Interviewer: The target is Autophagy-related protein 8 from Dictyostelium discoideum: MVHVSSFKNDHPLDKRREVAERIRSKYLDRIPVIVEKAPRSDAPDIDKKKYLVPADITVGKFVYEIRKHMTKVSAEKAIYLFVNNTIPPTAALISQIYERYKDEDGFLYITYSGENTFG

The starting binder is a nanobody, numbered sequentially along its chain: EVQLVESGGGLVQPGGSLRLSCAASGRPISIYILAWYRQAPGKGRELVAGIIRSGGTRYADSVKGRFTISRDNAKNTLYLQMNSLRPEDTAVYYCAALEPLGGILAEWEVPIRTYWGQGTLVTVSS

This is the structural model for those sequences.
């Protein structure tokens, strides 16, 4: 599924690569991450799409923290993260996910949904 | 406030080795992200190697396999072992201590407080 307004649609590859290289060189302990809502998901919108994520936190910790960027999500609402259409293990480190799934441009792209439909 | 003093630079032939030291005072280096940068004449300052607080290391592609960053928290000292030196490694090398940022950041342009040493010159020439 392709988002209408994805970061990739707005920027050519060579510019994305340049930005990712600059970020990685400046923020030595962080991963540049793009977070977008899955197509057709009724999950709450997220107020920011661009993140610097500590390399040494878990996927579970990341989920916990990014919920704070969503408009009025109830504590009981499940939010699932997808990387390459799969749900990564909650105990995996963001650095491990990055090394396996980073885009050719150097960013890590994460999709979120309220549904565990691709598990 | 941390103060950093580099040493160990000098003139070396291609293929040779040097070990740079960065002695820190005022604050423990263990609380910082630590890095070596270099600046060749007429060029900007570029990352050479970094070591984060948890011990993970990163290297510029141009130095991988040849340079090793390490630290000794007890001696409050950062090191750069430089092997198989080439003329293009000629530069002033700077030690840097970077204050870590907290948590997840929802933006990419966040200022980093960085403390710099004065630099030590490395010249690789026959």
């Amino acid at each position: 599924m392709v988002h209408v307004s994805s970061f990739k649609n707005d920027h050519p590859l060579d510019k994305r690569r340049e930005v990712a290289e600059r970020i990685r060189s400046k923020y030595l302990d962080r991963i540049p991450v793009i977070v977008e809502k899955a197509p057709r998901s009724d999950a709450p919108d997220i107020d920011k799409k661009k993140y610097l994520v500590p390399a040494d936190i878990t996927v579970g910790k990341f989920v916990y923290e990014i919920r704070k960027h969503m408009t009025k999500v109830s504590a009981e609402k499940a939010i699932y993260l997808f990387v390459n259409n799969t749900i990564p293990p909650t105990a995996a480190l963001i650095s491990q996910i990055y090394e396996r799934y980073k885009d050719e441009d150097g960013f890590l792209y994460i999709t979120y949904s309220g549904e565990n439909t691709f598990g | 406030e941390v103060q950093l003093v580099e040493s160990g630079g000098g003139l070396v032939q291609p293929g040779g080795s040097l070990r740079l030291s960065c002695a820190a005072s005022g604050r423990p280096i263990s609380i910082y992200i630590l890095a070596w940068y270099r600046q060749a004449p007429g060029k900007g300052r570029e990352l050479v190697a970094g070591i984060i607080r948890s011990g993970g290391t990163r290297y510029a592609d141009s130095v991988k396999g040849r340079f090793t960053i390490s630290r000794d928290n007890a001696k409050n000292t950062l090191y750069l072992q430089m092997n198989s030196l080439r003329p293009e490694d000629t530069a002033v090398y700077y030690c840097a201590a970077l204050e870590p940022l907290g948590g997840i950041l929802a933006e990419w342009e966040v200022p980093i407080r960085t403390y710099w040493g004065q630099g030590t010159l490395v010249t690789v020439s026959s």

Designer: Every structure and outcome here is a computed prediction about the interface, not a measurement.

Interviewer: Take L101E+L105I, in the binder's CDR3 loop. Leu101 touches target Tyr27 and hydrogen-bonds through its backbone to Arg30. Leu105 rests against target Arg30 and Leu52, pairing backbones with the latter. Is the predicted effect on affinity positive, negative, or null?

Designer: Strongly negative. No reliable binding pose emerges, so contacts cannot explain it. The starting design remains the running best.

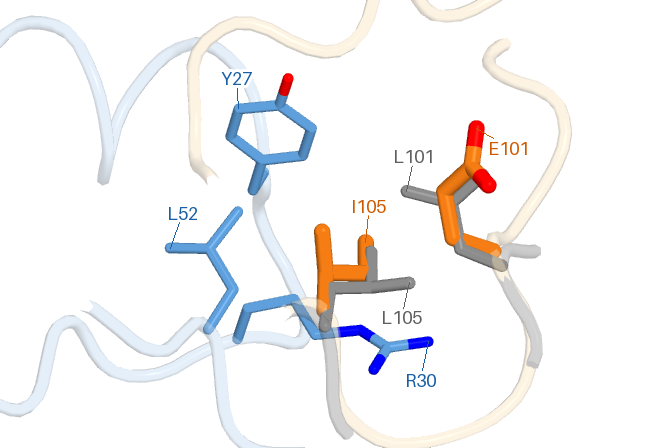
L101E+L105I, with old side chains gray, new ones orange, and target Tyr27, Arg30 and Leu52 blue. These views use one predicted model apiece and draw its polar contacts as dashes; only those that persist from model to model count as bonds in the text.

Interviewer: In I52N+W108Y, CDR2's Ile52 starts against target Leu28 and Asp29. CDR3's Trp108 fills a target pocket lined by Phe7, Val19, Ile23, Ile34, Lys50, Tyr51, Leu52 and Phe107. Is the pair enhancing, neutral, or detrimental?

Designer: Highly detrimental to predicted affinity. This variant cannot be placed with confidence either, and neither substitution can be blamed alone.

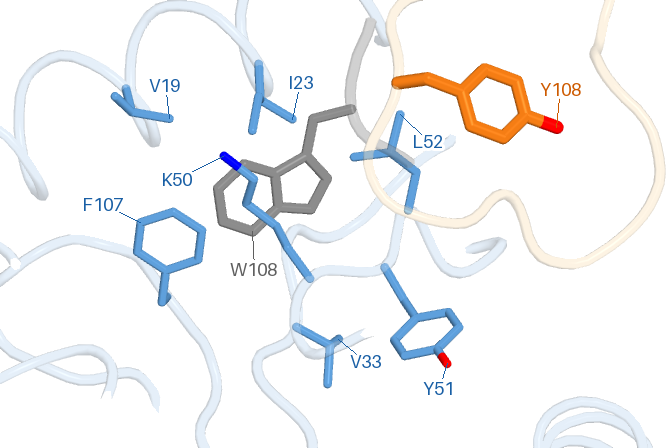
W108Y with target Ile23, Tyr51, Leu52 and Phe107.

Interviewer: W108L+I112L changes that tryptophan along with CDR3's Ile112, which lies against target Lys26 and Tyr27. What is the expected outcome relative to the running best?

Designer: Likely impaired. Leu108 only grazes target Tyr27 and Leu52, while Leu112 keeps target Tyr27 alone. Leucine is probably too small to fill the pocket as a broad ring does.

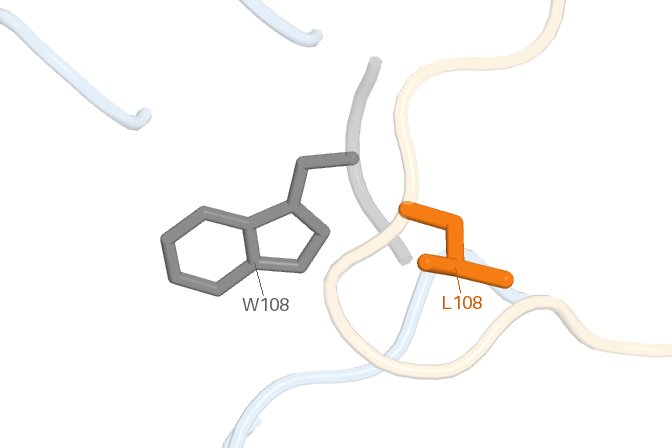
W108L, with the earlier binder laid onto the new pose.

Interviewer: G103W+W108M alters the pocket residue and CDR3's Gly103, whose backbone hydrogen-bonds to target Arg30. Which is predicted to bind more tightly, the variant or the running best?

Designer: The running best. Met108 retains part of the pocket. Trp103 loses the Arg30 bond and covers target Val53, Pro54, Ile57 and Glu65, while binder Ile104 loses target Tyr51 and Val53. The new ring may be crowding its neighbour.

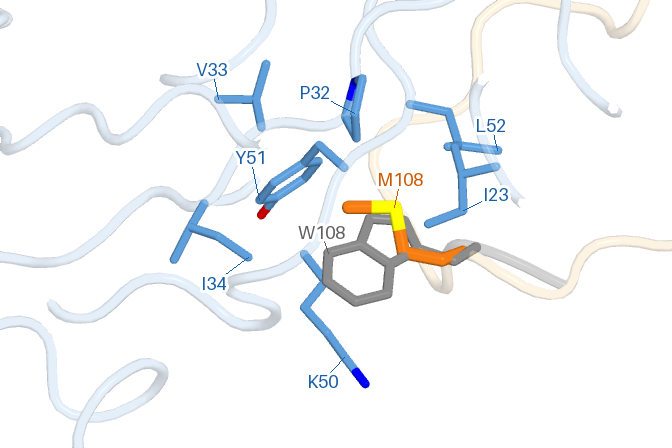
W108M with target Ile23, Pro32, Lys50, Tyr51 and Leu52.

Interviewer: I33W+I52L replaces isoleucines in CDR1 and CDR2, both touching target Leu28 and Asp29. Is the modelled effect positive, negative, or null?

Designer: Negative, by a wide margin. Both replacements keep those partners, but binder Glu107 loses its backbone bond to target Lys50, and Trp108 its packing against target Tyr51. Added bulk at 33 may disturb how CDR3 sits.

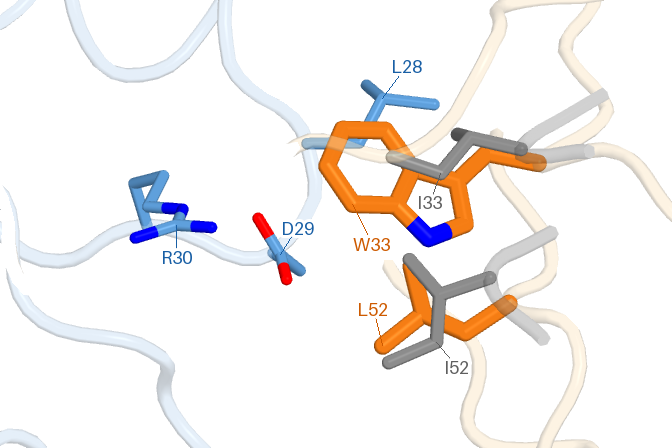
I33W+I52L beside target Leu28, Asp29 and Arg30.

Interviewer: I33V+L105I trims the CDR1 residue touching target Leu28 and Asp29, and reshapes the leucine lying on target Arg30 and Leu52. How would you classify it?

Designer: Enhancing for predicted affinity, so it becomes the running best. Val33 keeps both partners. Ile105 keeps the backbone bond to target Leu52 but gives up the packing. Beta-branched residues suit extended strands, which might help, but the contacts do not explain the gain.

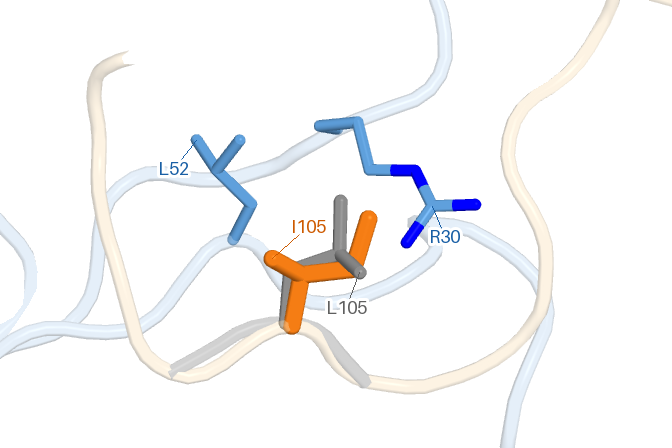
L105I beside target Arg30 and Leu52.

Interviewer: On that background, V33Y+W108Y puts tyrosines at the contact with target Leu28 and Asp29 and in the pocket. What binding outcome do you expect?

Designer: Likely weaker than the running best. Tyr33 hydrogen-bonds to target Asp29 but leaves Leu28. Tyr108 occupies the pocket and bonds to the backbone of the target's own Val33. The new bonds perhaps fail to repay the cost of burying polar groups.

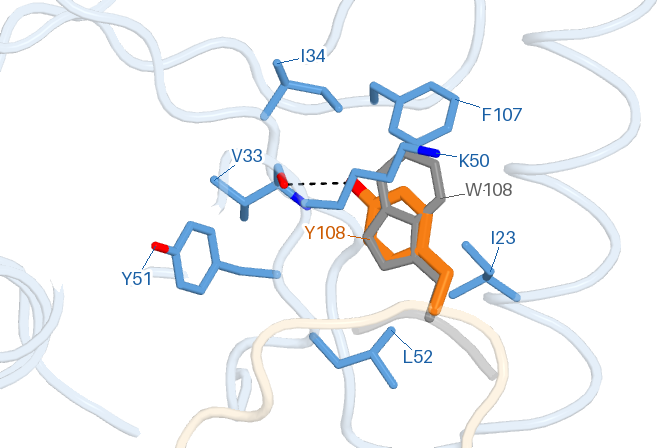
W108Y with target Ile23, Val33, Ile34 and Phe107.

Interviewer: P100H+W108D replaces a CDR3 proline that only brushes target Asp29, plus the pocket tryptophan. Which design is modelled as tighter?

Designer: The running best. His100 hydrogen-bonds to target Asp29 and touches Pro54. Asp108 forms salt bridges with target Arg22 and Lys50 but loses much of the pocket lining. Charge pairing apparently cannot replace hydrophobic filling here.

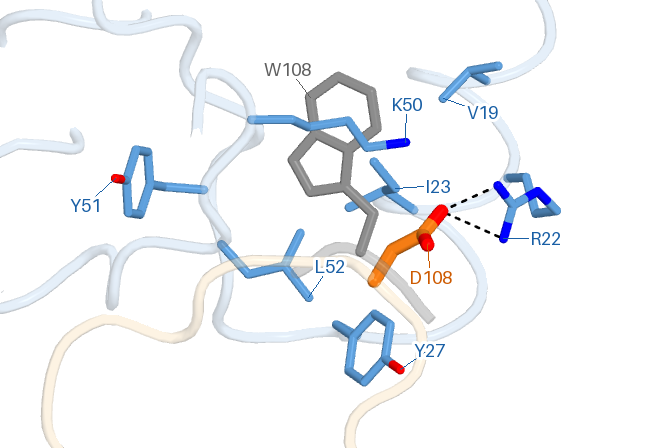
W108D with target Arg22, Ile23, Lys50 and Leu52.

Interviewer: W108Y+V110N changes the pocket residue and CDR3's Val110, which meets target Tyr27 through packing and a backbone hydrogen bond. Positive, negative, or null?

Designer: The prediction is strongly negative, with no dependable pose to interpret. Tyrosine at 108 fares poorly with each partner substitution, though it never appears alone.

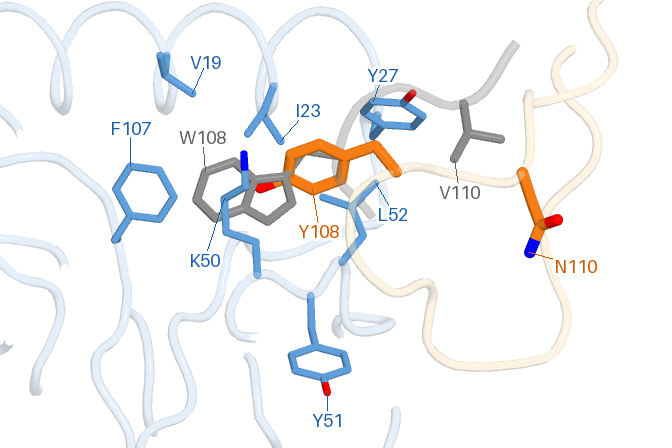
W108Y+V110N with target Ile23, Tyr27, Tyr51 and Leu52.

Interviewer: Consider I104D+I105M. Ile104 sits in a second target pocket, among Tyr51, Val53, Ile57, Phe62 and Glu65, and Ile105 pairs backbones with target Leu52. Enhancing, neutral, or detrimental?

Designer: Severely detrimental to computed affinity, and the pose shifts. Asp104 leaves that pocket to hydrogen-bond with target His69, Met105 moves in, and binder Leu101 loses target Tyr27 and Arg30. This largely oily pocket probably rejects a carboxylate, especially beside target Glu65.

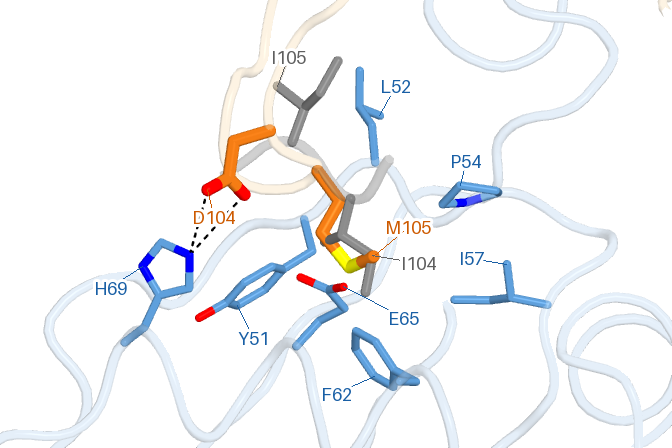
I104D+I105M with target Tyr51, Phe62, Glu65 and His69.

Interviewer: In R58K+G102R, CDR2's Arg58 starts against target Arg24, bonding to its backbone despite their like charges. CDR3's Gly102 makes a backbone bond to target Arg30. What is expected?

Designer: Likely comparable binding, so neither substitution is kept. Lys58 preserves the bond without the packing or close like charge, and Arg102 hardly reaches target Arg30. Small gains and losses may cancel.

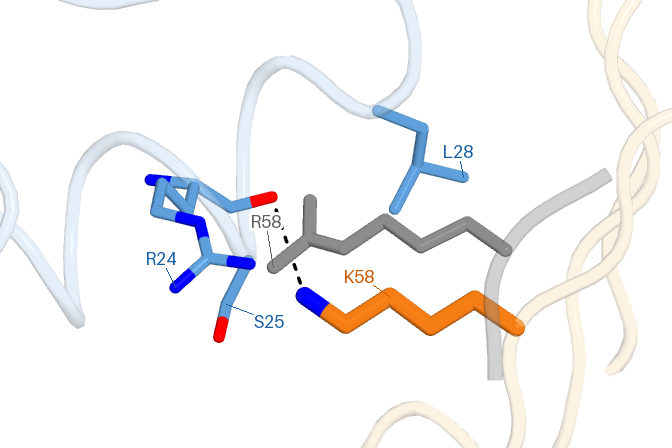
R58K beside target Arg24, Ser25 and Leu28.

Interviewer: V33I+L101V restores isoleucine beside target Leu28 and Asp29, and shortens the leucine on target Tyr27. Does the variant or the running best bind more tightly?

Designer: The running best, by a large predicted margin. Ile33 keeps both partners. Val101 keeps its backbone bond to target Arg30 but loses Tyr27, and binder Gly102 loses its Arg30 bond. Leucine's reach may matter, although the reversion could also contribute.

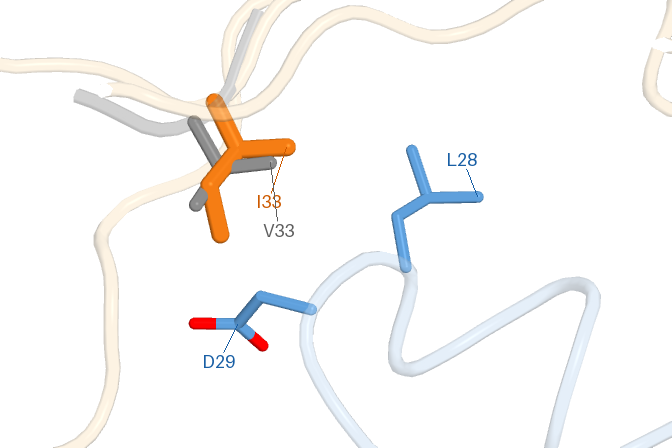
V33I beside target Leu28 and Asp29.

Interviewer: L101W+W108V enlarges that leucine on target Tyr27 and shrinks the pocket tryptophan. Which way does predicted affinity move, if at all?

Designer: Sharply down. Trp101 lies against target Tyr27, Arg30 and Leu52, but Val108 makes no lasting contact. Extra packing nearby seems unable to compensate for a vacated pocket.

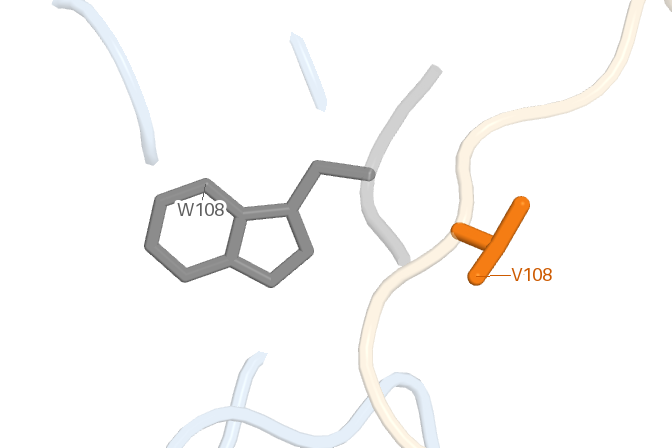
W108V, with the earlier binder superimposed on the new pose.

Interviewer: R58W+V110Y replaces the arginine bonded to target Arg24 and the valine on target Tyr27. How do you classify its effect?

Designer: Detrimental, as modelled. Tyr110 keeps valine's contacts, while Trp58 trades target Arg24 for Leu28. The binder's framework Tyr37 also loses its bond to the backbone of target Ser25. Losing both hydrogen bonds may outweigh the added packing.

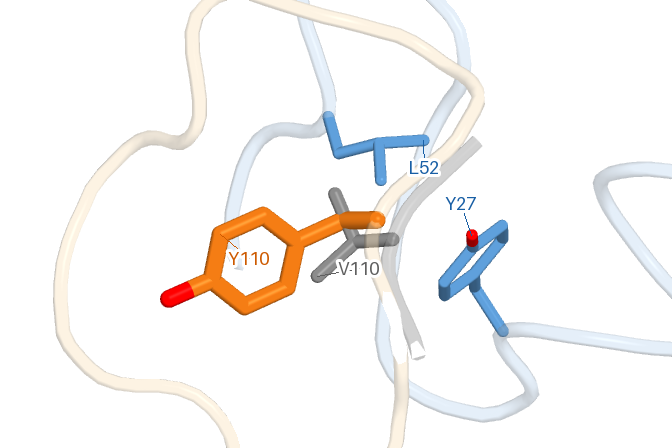
V110Y beside target Tyr27 and Leu52.

Interviewer: G103Y+I112Y changes the glycine bonded to target Arg30 and the isoleucine on target Lys26 and Tyr27. What is the expected binding outcome?

Designer: Likely much impaired. Tyr103 keeps the bond and reaches target Ile57, Lys61 and Glu65. Tyr112 leaves target Lys26 and bonds to Asp29. Binder Leu101, however, loses target Tyr27 and Arg30, suggesting that the rings displace part of the loop.

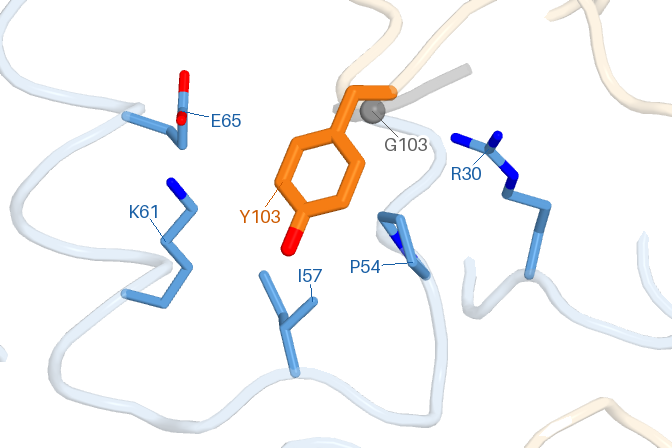
G103Y with target Arg30, Ile57, Lys61 and Glu65.

Interviewer: L98Q+I112L changes CDR3's Leu98, which touches target Leu28, and the same isoleucine on target Lys26 and Tyr27. Which design is predicted to be tighter?

Designer: The variant, slightly, and it becomes the running best. Both positions keep their packing, and Gln98 adds a hydrogen bond to the backbone of target Lys26, though Trp108 loses its backbone bond to target Tyr27. The new bond may help, but neither substitution is isolated.

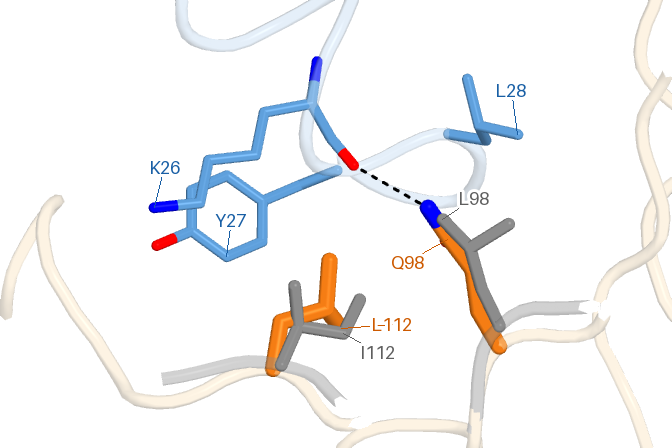
L98Q+I112L beside target Lys26, Tyr27 and Leu28.

Interviewer: R58V+E107Y replaces the arginine on target Arg24 and CDR3's Glu107, which pairs backbones with target Lys50. Positive, negative, or null?

Designer: Strongly negative for predicted affinity. Tyr107 keeps the pairing, but Val58 merely skims target Leu28. Binder Tyr37 and Gln98 also lose their bonds to target Ser25 and Lys26, so the hold on that helix end probably loosens.

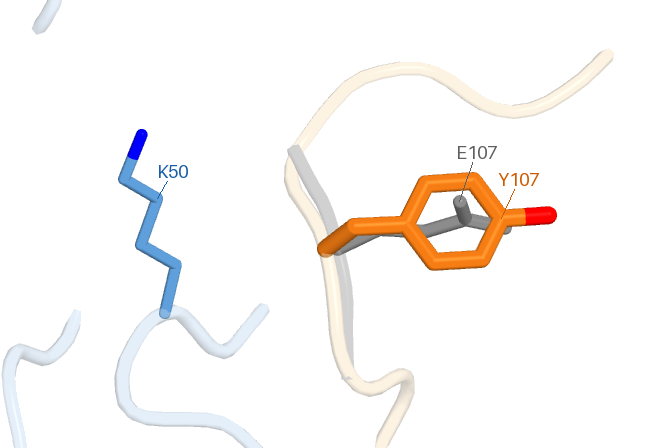
E107Y beside target Lys50.

Interviewer: G102Y+W108F changes a glycine bonded to target Arg30 and the pocket tryptophan, which also bonds to the backbone of target Tyr51. Enhancing, neutral, or detrimental?

Designer: Enhancing, by prediction, and both are carried forward. Tyr102 scarcely touches target Arg30. Phe108 loses the hydrogen bond and target Phe7 and Val19, but gains Pro32 and keeps the remaining lining. A wholly nonpolar ring may suit this pocket, although the credit cannot be divided between the substitutions.

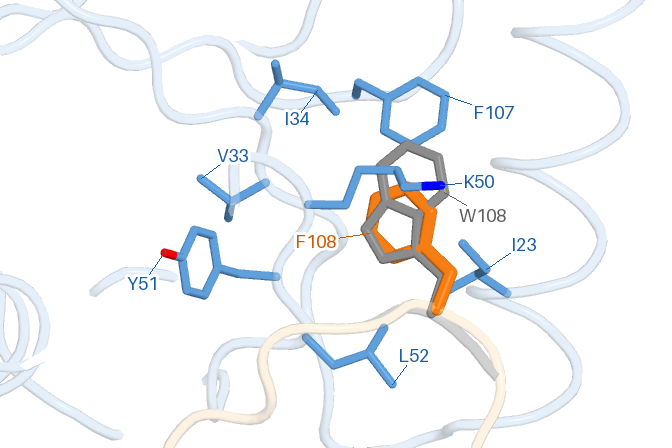
W108F with target Ile23, Ile34, Leu52 and Phe107.

Interviewer: I52Y+R58W replaces Ile52, now against target Asp29 and Asp56, and the arginine on target Arg24. What do you expect relative to the running best?

Designer: Likely impaired binding. Tyr52 adds target Ala55, but Trp58 again swaps target Arg24 for Leu28, and binder Tyr37 loses its bond to target Ser25. The recurring pattern suggests that those hydrogen bonds matter together.

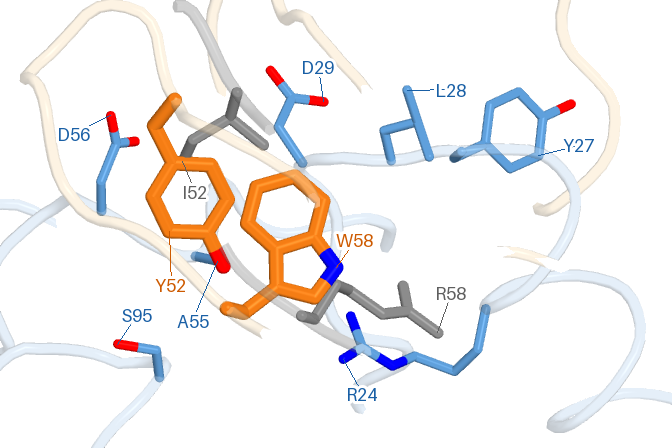
I52Y+R58W with target Arg24, Leu28, Asp29, Ala55 and Asp56.

Interviewer: Which design is best overall?

Designer: The one carrying I33V+L98Q+G102Y+L105I+W108F+I112L, with a confidently modelled interface and far better predicted binding than the start: EVQLVESGGGLVQPGGSLRLSCAASGRPISIYVLAWYRQAPGKGRELVAGIIRSGGTRYADSVKGRFTISRDNAKNTLYLQMNSLRPEDTAVYYCAAQEPLYGIIAEFEVPLRTYWGQGTLVTVSS

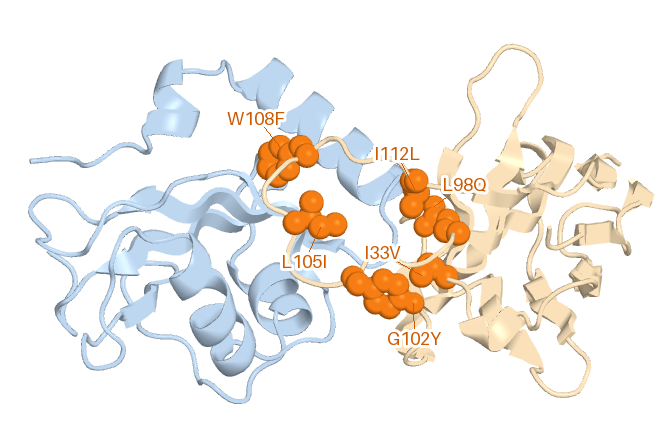
The whole final complex, with the target pale blue, the binder pale orange, and side chains that differ from the start as orange spheres.

Interviewer: What does this target want from a binder?

Designer: The predictions favor a CDR3 that pairs backbones with target Lys50 and Leu52, through binder positions 107 and 105, while filling two hydrophobic pockets. Position 108 suits a hydrophobic aromatic ring, phenylalanine in the best design, and position 104 suits a nonpolar side chain such as isoleucine.

Around that core, they favor leucines at 101 and 112 against target Tyr27, and a compact valine at 33 together with isoleucine at 105. Binder Arg58, Tyr37 and Gln98 supply hydrogen bonds to the backbone of target Arg24, Ser25 and Lys26, while binder Glu109 forms salt bridges with target Arg22 and Lys26.

They disfavor aspartate in either pocket, aliphatic residues or tyrosine at 108, bulky rings at 33 or 103, and hydrophobic replacements at 58. Because the substitutions all come in pairs, each single-position preference remains an inference.